# Antibody Fv variants against a UPF0033 domain

This site asks a binder to handle two kinds of surface at once: a serine-rich loop with exposed backbone, and helices that mix charged and hydrophobic side chains. The target is a UPF0033 domain-containing protein from the TACK group. All structures and binding outcomes here are computer predictions, not measurements.

Target: MSSLKIYKELDLTSSSCAGPIGELSSVIDELRDGEAVKVILGDEATKKDITLWSKKKGLKIVQESQEGSKYVLLISK

Starting Fv: VH: EVQLVQSGAEVKKPGSSVKVSCKASGYTFTDYYIHWVRQAPGQGLEWIGEIHVAYDLTKYNQKFKDRATLTVDKSTSTAYMELSSLRSEDTAVYYCARLDYFSGIGAMDVWGQGTLVTVSS VL: DIQMTQSPSSVSASVGDRVTITCKASQSVGNYLAWYQQKPGKSPKLLIYKGNNLASGVPSRFSDSGSGTDFTLTISSLQPEDFATYFCQQRWSYPFTFGGGTKVEIK

The predicted pose of the binder on its target:
């Protein structure tokens, strides 16, 4: 998507396992076509949780990158 | 129908180790974290650590990092907590609990019945 | 570590009373606070999670208010089965930490 708009950025690098999917789920309910959520995560387990959850929800991980110990995902509908 | 059933009470001597089992049934074991929490007699609850069942990834409360080991056996849907170098202050009821990260609850919604571990000379 | 300070440590109440229990976090936990009920000899039972979301089978007389650092559990009309110890727990950051508990006793 060449014009994908970032609706919201979620910095969850300090969050426990209990937080990320709940925060993302709330934002996904607000998300519209042509929009993405930028999610920043602090560990591999949480990144894997988000990836699996996104797949089961039919969401797209449009971009994935890693900056040191941080994982960055762009997620769209 | 969702259950976590723990192994029975144990009496241990100082310096020894204990391994508590937690058998899950009625749900997809790999969809949840398993957490371990203890409660000394007449006291509050203390978090020991967690294991991501699907990926065998652990995090520990710093207090227990050098003595606690969390593992899972996916083939038997069983989680284990091992605590080494036992002391009298480790006398407590040890609970396993699952954490639902998948539906967005993010809380310990099902607990095992608890395992009393008594450490005495 | 985020310290959870719960008050009171105990309360003596009669059936039908309104009971409130407070929980203060030493840092913001957003709405990642849970409440558990524990009866003697039993494991904790989840009551409320992530704001005022009642766990399955929990009666509507239980409610949570607050966010950030200050939270209140309310039992609007105490029933005989509500005599128990109540714990708050933050799940925002590691390590997960619990309040010290509030014992609700028969007056």
């Amino acid at each position: 998507m060449s014009s994908l708009k970032i609706y919201k950025e979620l910095d969850l690098t300090s969050s426990s396992c209990a937080g990320p999917i709940g925060e993302l789920s709330s934002v996904i309910d607000e998300l519209r076509d042509g929009e993405a959520v930028k999610v920043i995560l602090g560990d591999e387990a949480t990144k894997k949780d988000i990836t699996l959850w996104s797949k089961k929800k039919g969401l797209k991980i449009v971009q994935e990158s890693q900056e040191g110990s941080k994982y960055v995902l762009l997620i769209s509908k | 129908e969702v259950q976590l059933v723990q192994s029975g009470a144990e009496v241990k001597k100082p310096g020894s180790s204990v391994k508590v089992s937690c058998k899950a049934s009625g749900y997809t074991f790999t969809d949840y974290y398993i957490h371990w929490v203890r409660q000394a007699p007449g006291q509050g609850l203390e978090w020991i650590g967690e294991i991501h069942v699907a990926y065998d990834l652990t995090k520990y409360n710093q207090k227990f990092k050098d003595r606690a080991t969390l593992t899972v056996d996916k083939s038997t849907s069983t989680a284990y907590m091992e605590l080494s170098s036992l002391r009298s202050e480790d006398t407590a009821v040890y609970y396993c609990a699952r954490l639902d990260y998948f539906s967005g609850i993010g809380a310990m919604d099902v607990w095992g019945q608890g395992t009393l571990v008594t450490v005495s000379s | 570590d985020i310290q959870m300070t719960q008050s009171p440590s105990s309360v003596s109440a009669s059936v039908g009373d309104r009971v409130t229990i407070t929980c203060k976090a030493s840092q913001s936990v957003g709405n990642y606070l849970a409440w558990y009920q524990q009866k003697p000899g039993k494991s904790p039972k989840l009551l409320i999670y992530k704001g005022n979301n009642l766990a399955s089978g929990v009666p509507s007389r239980f409610s949570d208010s607050g966010s950030g650092t200050d939270f209140t559990l309310t039992i609007s009309s105490l029933q005989p089965e509500d005599f128990a110890t109540y714990f708050c727990q933050q799940r925002w950051s590691y390590p997960f930490t619990f309040g010290g508990g509030t014992k609700v006793e028969i007056k």

H: and L: mark the binder's heavy and light chains, and unprefixed residues belong to the target. Numbering is sequential along each chain. Each trial is compared with the parent, the best design so far.

## Trial 1: L:p.Tyr94Asn

Asparagine at this CDR-L3 position ranks far worse. The tyrosine rests against Ser16 and Cys17 and hydrogen-bonds to the Cys17 backbone. The variant has no reliable pose, perhaps because a short amide cannot cover the loop.

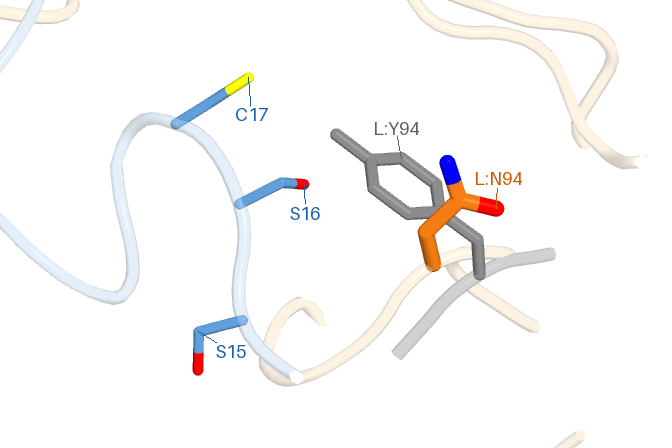
L:p.Tyr94Asn near Ser15, Ser16 and Cys17, with the old side chain gray, the new one orange and target residues blue. Dashes in these pictures mark polar contacts in a single prediction; some don't hold up in repeat predictions, and the text doesn't count them.

## Trial 2: L:p.Gly30Arg

This CDR-L1 edit is predicted to boost binding and is carried forward. Glycine makes no consistent contact, whereas arginine just reaches Glu23. Attraction between opposite charges plausibly explains the gain.

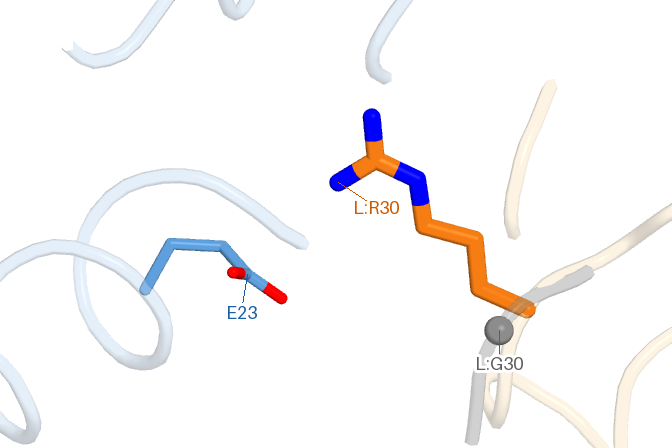
L:p.Gly30Arg beside Glu23.

## Trial 3: H:p.Tyr101Pro

Proline in CDR-H3 ranks worse, so the parent stays. It keeps tyrosine's contact with Asp49 but not with Ile21. H:Phe102 gains contact with Asp49, while H:Tyr33 stops packing there, H:Leu57 leaves Lys48, and the H:Lys59 salt bridge to Asp43 breaks. These wider losses may be the main cost.

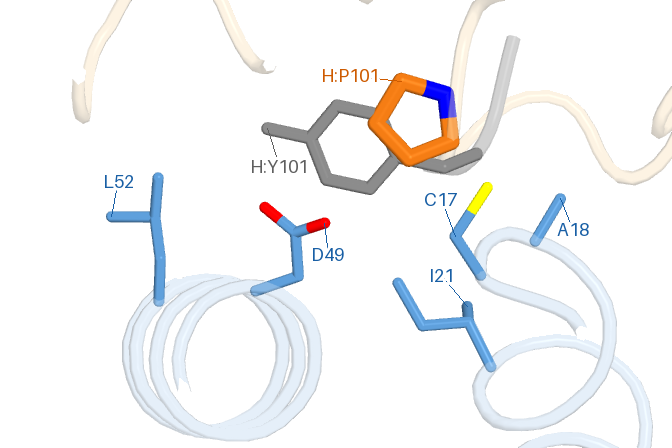
H:p.Tyr101Pro with Ile21, Asp49 and Leu52.

## Trial 4: L:p.Trp92Gln

With glutamine here, the Fv is predicted to bind much more weakly. The CDR-L3 tryptophan lies against Ser15 and shares a backbone hydrogen bond with Ser16. Glutamine could offer the same backbone bond, yet the variant cannot be placed with confidence, suggesting that the indole ring matters.

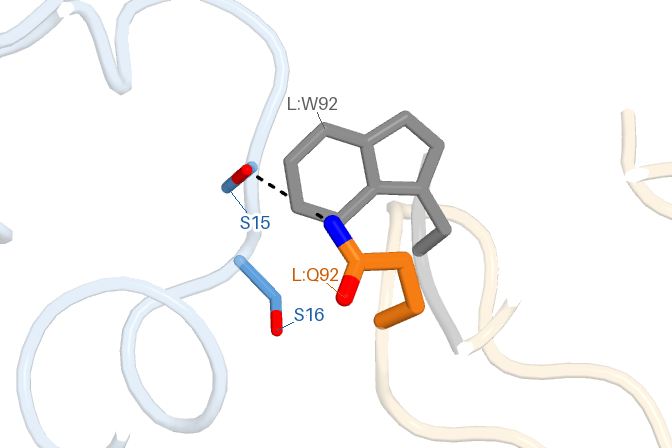
L:p.Trp92Gln beside Ser15 and Ser16.

## Trial 5: H:p.Tyr33Gln

This CDR-H1 edit is predicted to diminish binding sharply. Tyrosine touches Cys17 and Asp49 and hydrogen-bonds to the latter. With glutamine the binding mode is uncertain; a flexible amide probably cannot replace a hydroxyl held on a rigid ring.

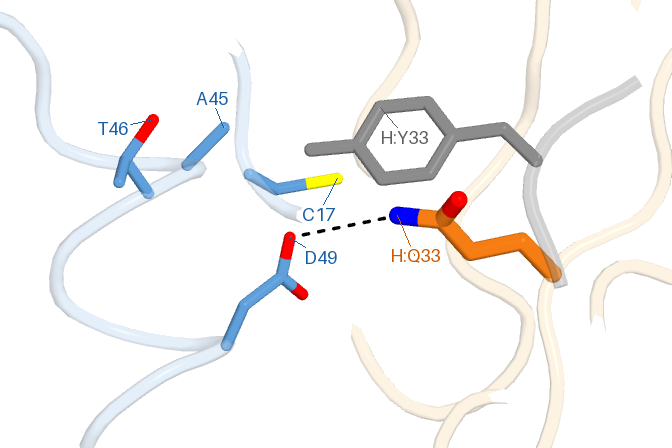
H:p.Tyr33Gln among Cys17, Ala45, Thr46 and Asp49.

## Trial 6: H:p.Tyr55Gly

The glycine variant ranks far worse. This CDR-H2 tyrosine leans on Lys48, and no dependable complex emerges without it. Both lost packing and a more flexible loop could contribute.

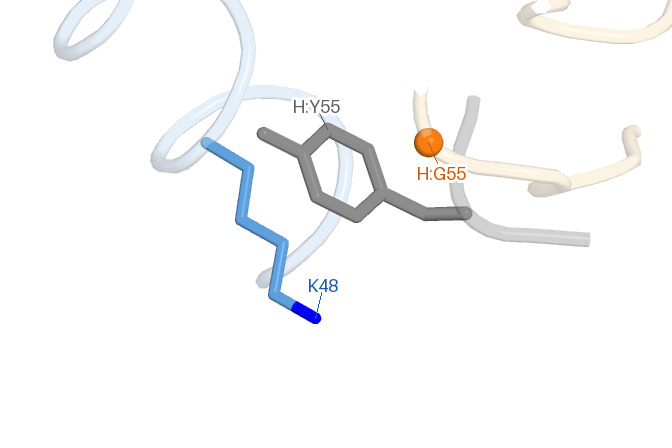
H:p.Tyr55Gly next to Lys48.

## Trial 7: H:p.Lys59Ser

Serine at this CDR-H2 position is predicted to diminish binding greatly. Lysine forms a salt bridge with Asp43, which a short, neutral side chain cannot supply. That is a likely cause, though the variant's own pose is unresolved.

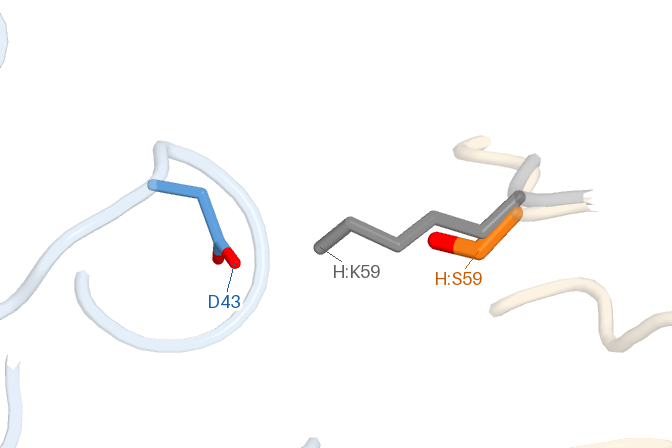
H:p.Lys59Ser near Asp43, with the variant overlaid on the parent's pose.

## Trial 8: L:p.Arg91Ser

The serine variant ranks better and becomes the parent. Both residues hydrogen-bond to Ser16 through the CDR-L3 backbone, so a long, charged side chain is unnecessary for that bond. The contacts do not explain the gain.

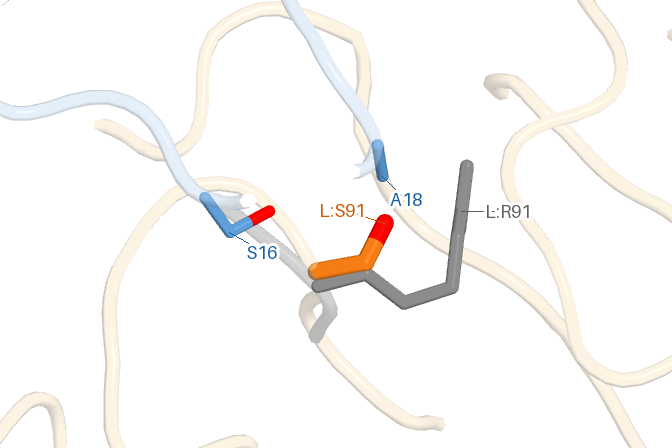
L:p.Arg91Ser with Ser16 and Ala18.

## Trial 9: H:p.Tyr101Pro

On the parent carrying L:Ser91, proline is predicted to boost binding and is kept. Again it touches Asp49 and gives up Ile21, but H:Phe102 now picks up both, and the wider losses of trial 3 do not recur. The two parents differ only at light-chain position 91, so serine there may let the interface accommodate proline.

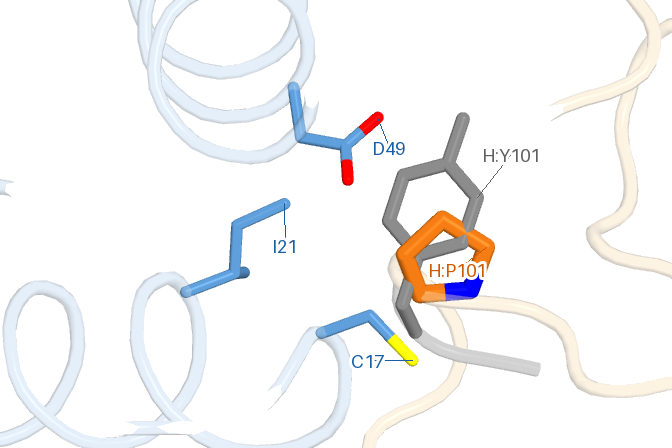
H:p.Tyr101Pro with Cys17, Ile21 and Asp49.

## Trial 10: L:p.Tyr94Gly

Glycine ranks worse than tyrosine. Packing on Ser16 and the bond to Cys17 give way to a backbone hydrogen bond with Ser14. Nearby, L:Trp92 gains a bond to Ser15 and L:Phe96 reaches Cys17, but L:Ser91 loses its bond to Ser16. The rearrangement apparently fails to make up for the ring.

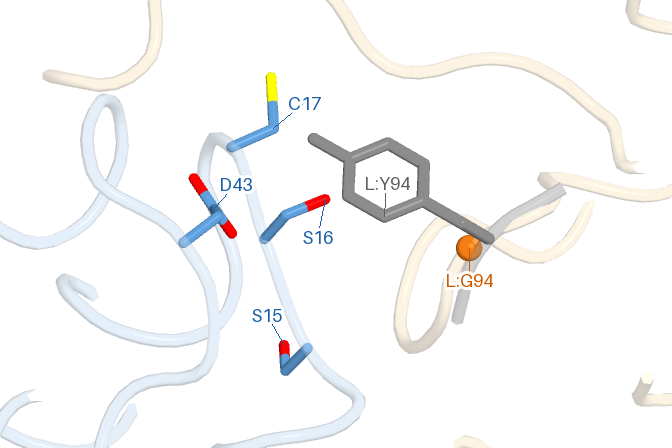
L:p.Tyr94Gly with Ser15, Ser16, Cys17 and Asp43.

## Trial 11: H:p.Tyr33Lys

The lysine variant is predicted to bind far more weakly. In this parent, tyrosine contacts Cys17, Ala45 and Asp49, still with its hydrogen bond. Lysine only grazes Cys17 and Asp49, while H:Leu99 loses Cys17 and H:Phe102 loses Ile21. A complementary charge seems no substitute for fit.

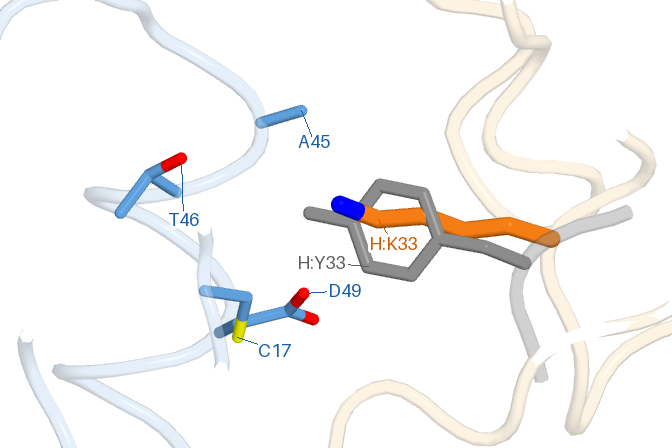
H:p.Tyr33Lys among Cys17, Ala45, Thr46 and Asp49.

## Trial 12: H:p.Tyr33Trp

Tryptophan ranks far worse. It preserves the Cys17 contact and a hydrogen bond to Asp49, but no longer packs against Ala45 or Asp49. Taken with glutamine and lysine, this suggests that tyrosine's particular size and shape matter.

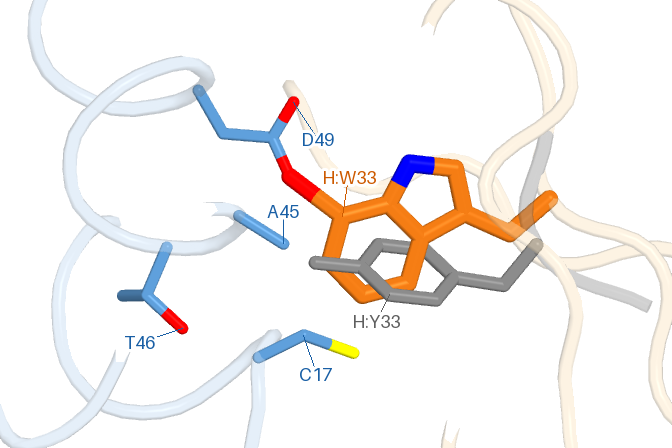
H:p.Tyr33Trp among Cys17, Ala45, Thr46 and Asp49.

## Trial 13: L:p.Phe96Ser

This CDR-L3 edit is predicted to diminish binding. Phenylalanine sits against Ser16, whereas serine has no lasting contact with the target. L:Tyr94 gains contact with Ser15, apparently too little to compensate.

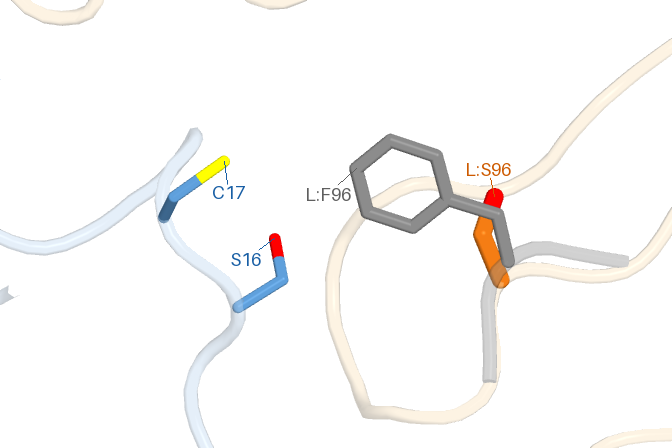
L:p.Phe96Ser beside Ser16 and Cys17.

## Trial 14: H:p.Pro101Arg

Arginine leaves predicted binding about unchanged, and the parent keeps proline. Arginine retains the Asp49 contact and adds a salt bridge, and H:His52 also packs there. However, H:Tyr33 loses its hold on Ala45 and Asp49, so gains and losses may cancel.

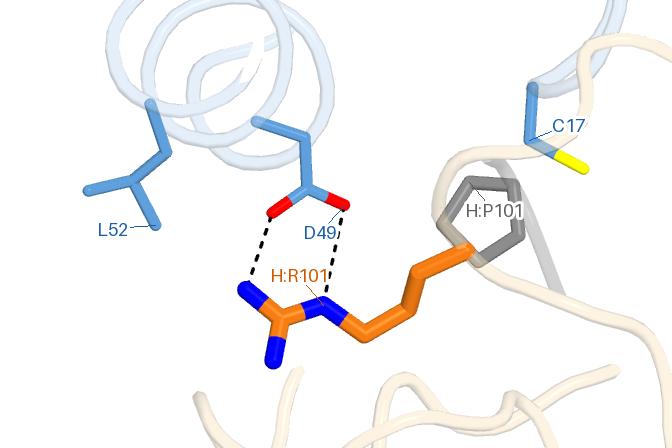
H:p.Pro101Arg with Cys17, Asp49 and Leu52.

## Trial 15: H:p.Ile105Thr

With threonine in CDR-H3, the Fv is predicted to bind more tightly, and the edit is kept. Isoleucine has no stable target contact, while threonine brushes Ala18. L:Tyr32 gains contact with Gly22 and a hydrogen bond to the Glu23 backbone, although some heavy-chain packing on Ala45, Lys48 and Asp49 is lost. The benefit may therefore be indirect.

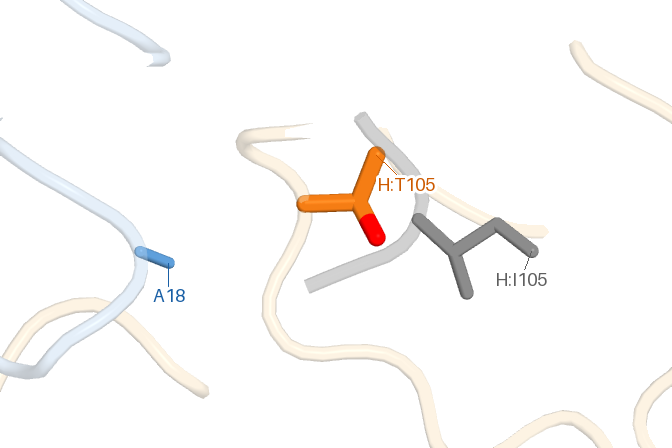
H:p.Ile105Thr near Ala18.

## Combined edits: L:p.Gly30Arg, L:p.Arg91Ser, H:p.Tyr101Pro and H:p.Ile105Thr

The best design carries these four edits, ranks far better than the start and has a confidently modelled interface.

Final Fv: VH: EVQLVQSGAEVKKPGSSVKVSCKASGYTFTDYYIHWVRQAPGQGLEWIGEIHVAYDLTKYNQKFKDRATLTVDKSTSTAYMELSSLRSEDTAVYYCARLDPFSGTGAMDVWGQGTLVTVSS VL: DIQMTQSPSSVSASVGDRVTITCKASQSVRNYLAWYQQKPGKSPKLLIYKGNNLASGVPSRFSDSGSGTDFTLTISSLQPEDFATYFCQQSWSYPFTFGGGTKVEIK

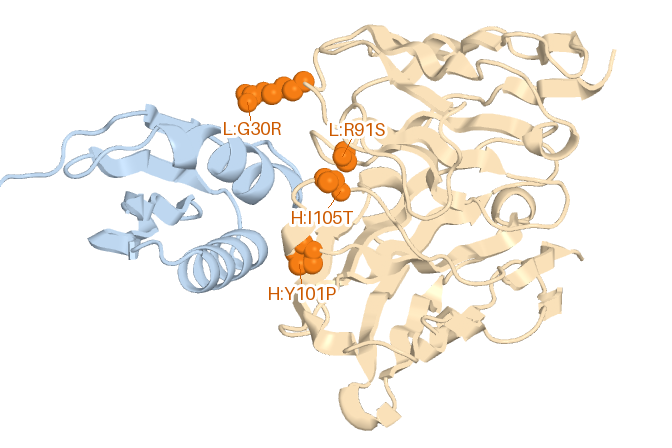
The final complex, with the target pale blue, the binder pale orange and side chains that differ from the start as orange spheres.

## What this target wants

Around the Ser15–Cys17 loop, the predictions favor aromatic side chains: L:Trp92, L:Tyr94 and L:Phe96, alongside a small L:Ser91. From Asp43 to Asp49, they favor H:Lys59 for its salt bridge, H:Tyr55 against Lys48, and H:Tyr33 linking Asp49 to Cys17.

At Glu23, the final model pairs L:Tyr32's hydrogen bonds with a salt bridge from L:Arg30. H:Phe102 covers Ile21, Leu52, Trp53 and Lys56, though neither it nor L:Tyr32 is varied here. In CDR-H3, H:Thr105 is preferred to isoleucine, and H:Pro101 outranks tyrosine only in the parent with L:Ser91; arginine does about as well as proline.

The predictions argue against shrinking the CDR-L3 aromatics or H:Tyr55, removing the charge of H:Lys59, or replacing H:Tyr33, even with a larger ring or a positive charge.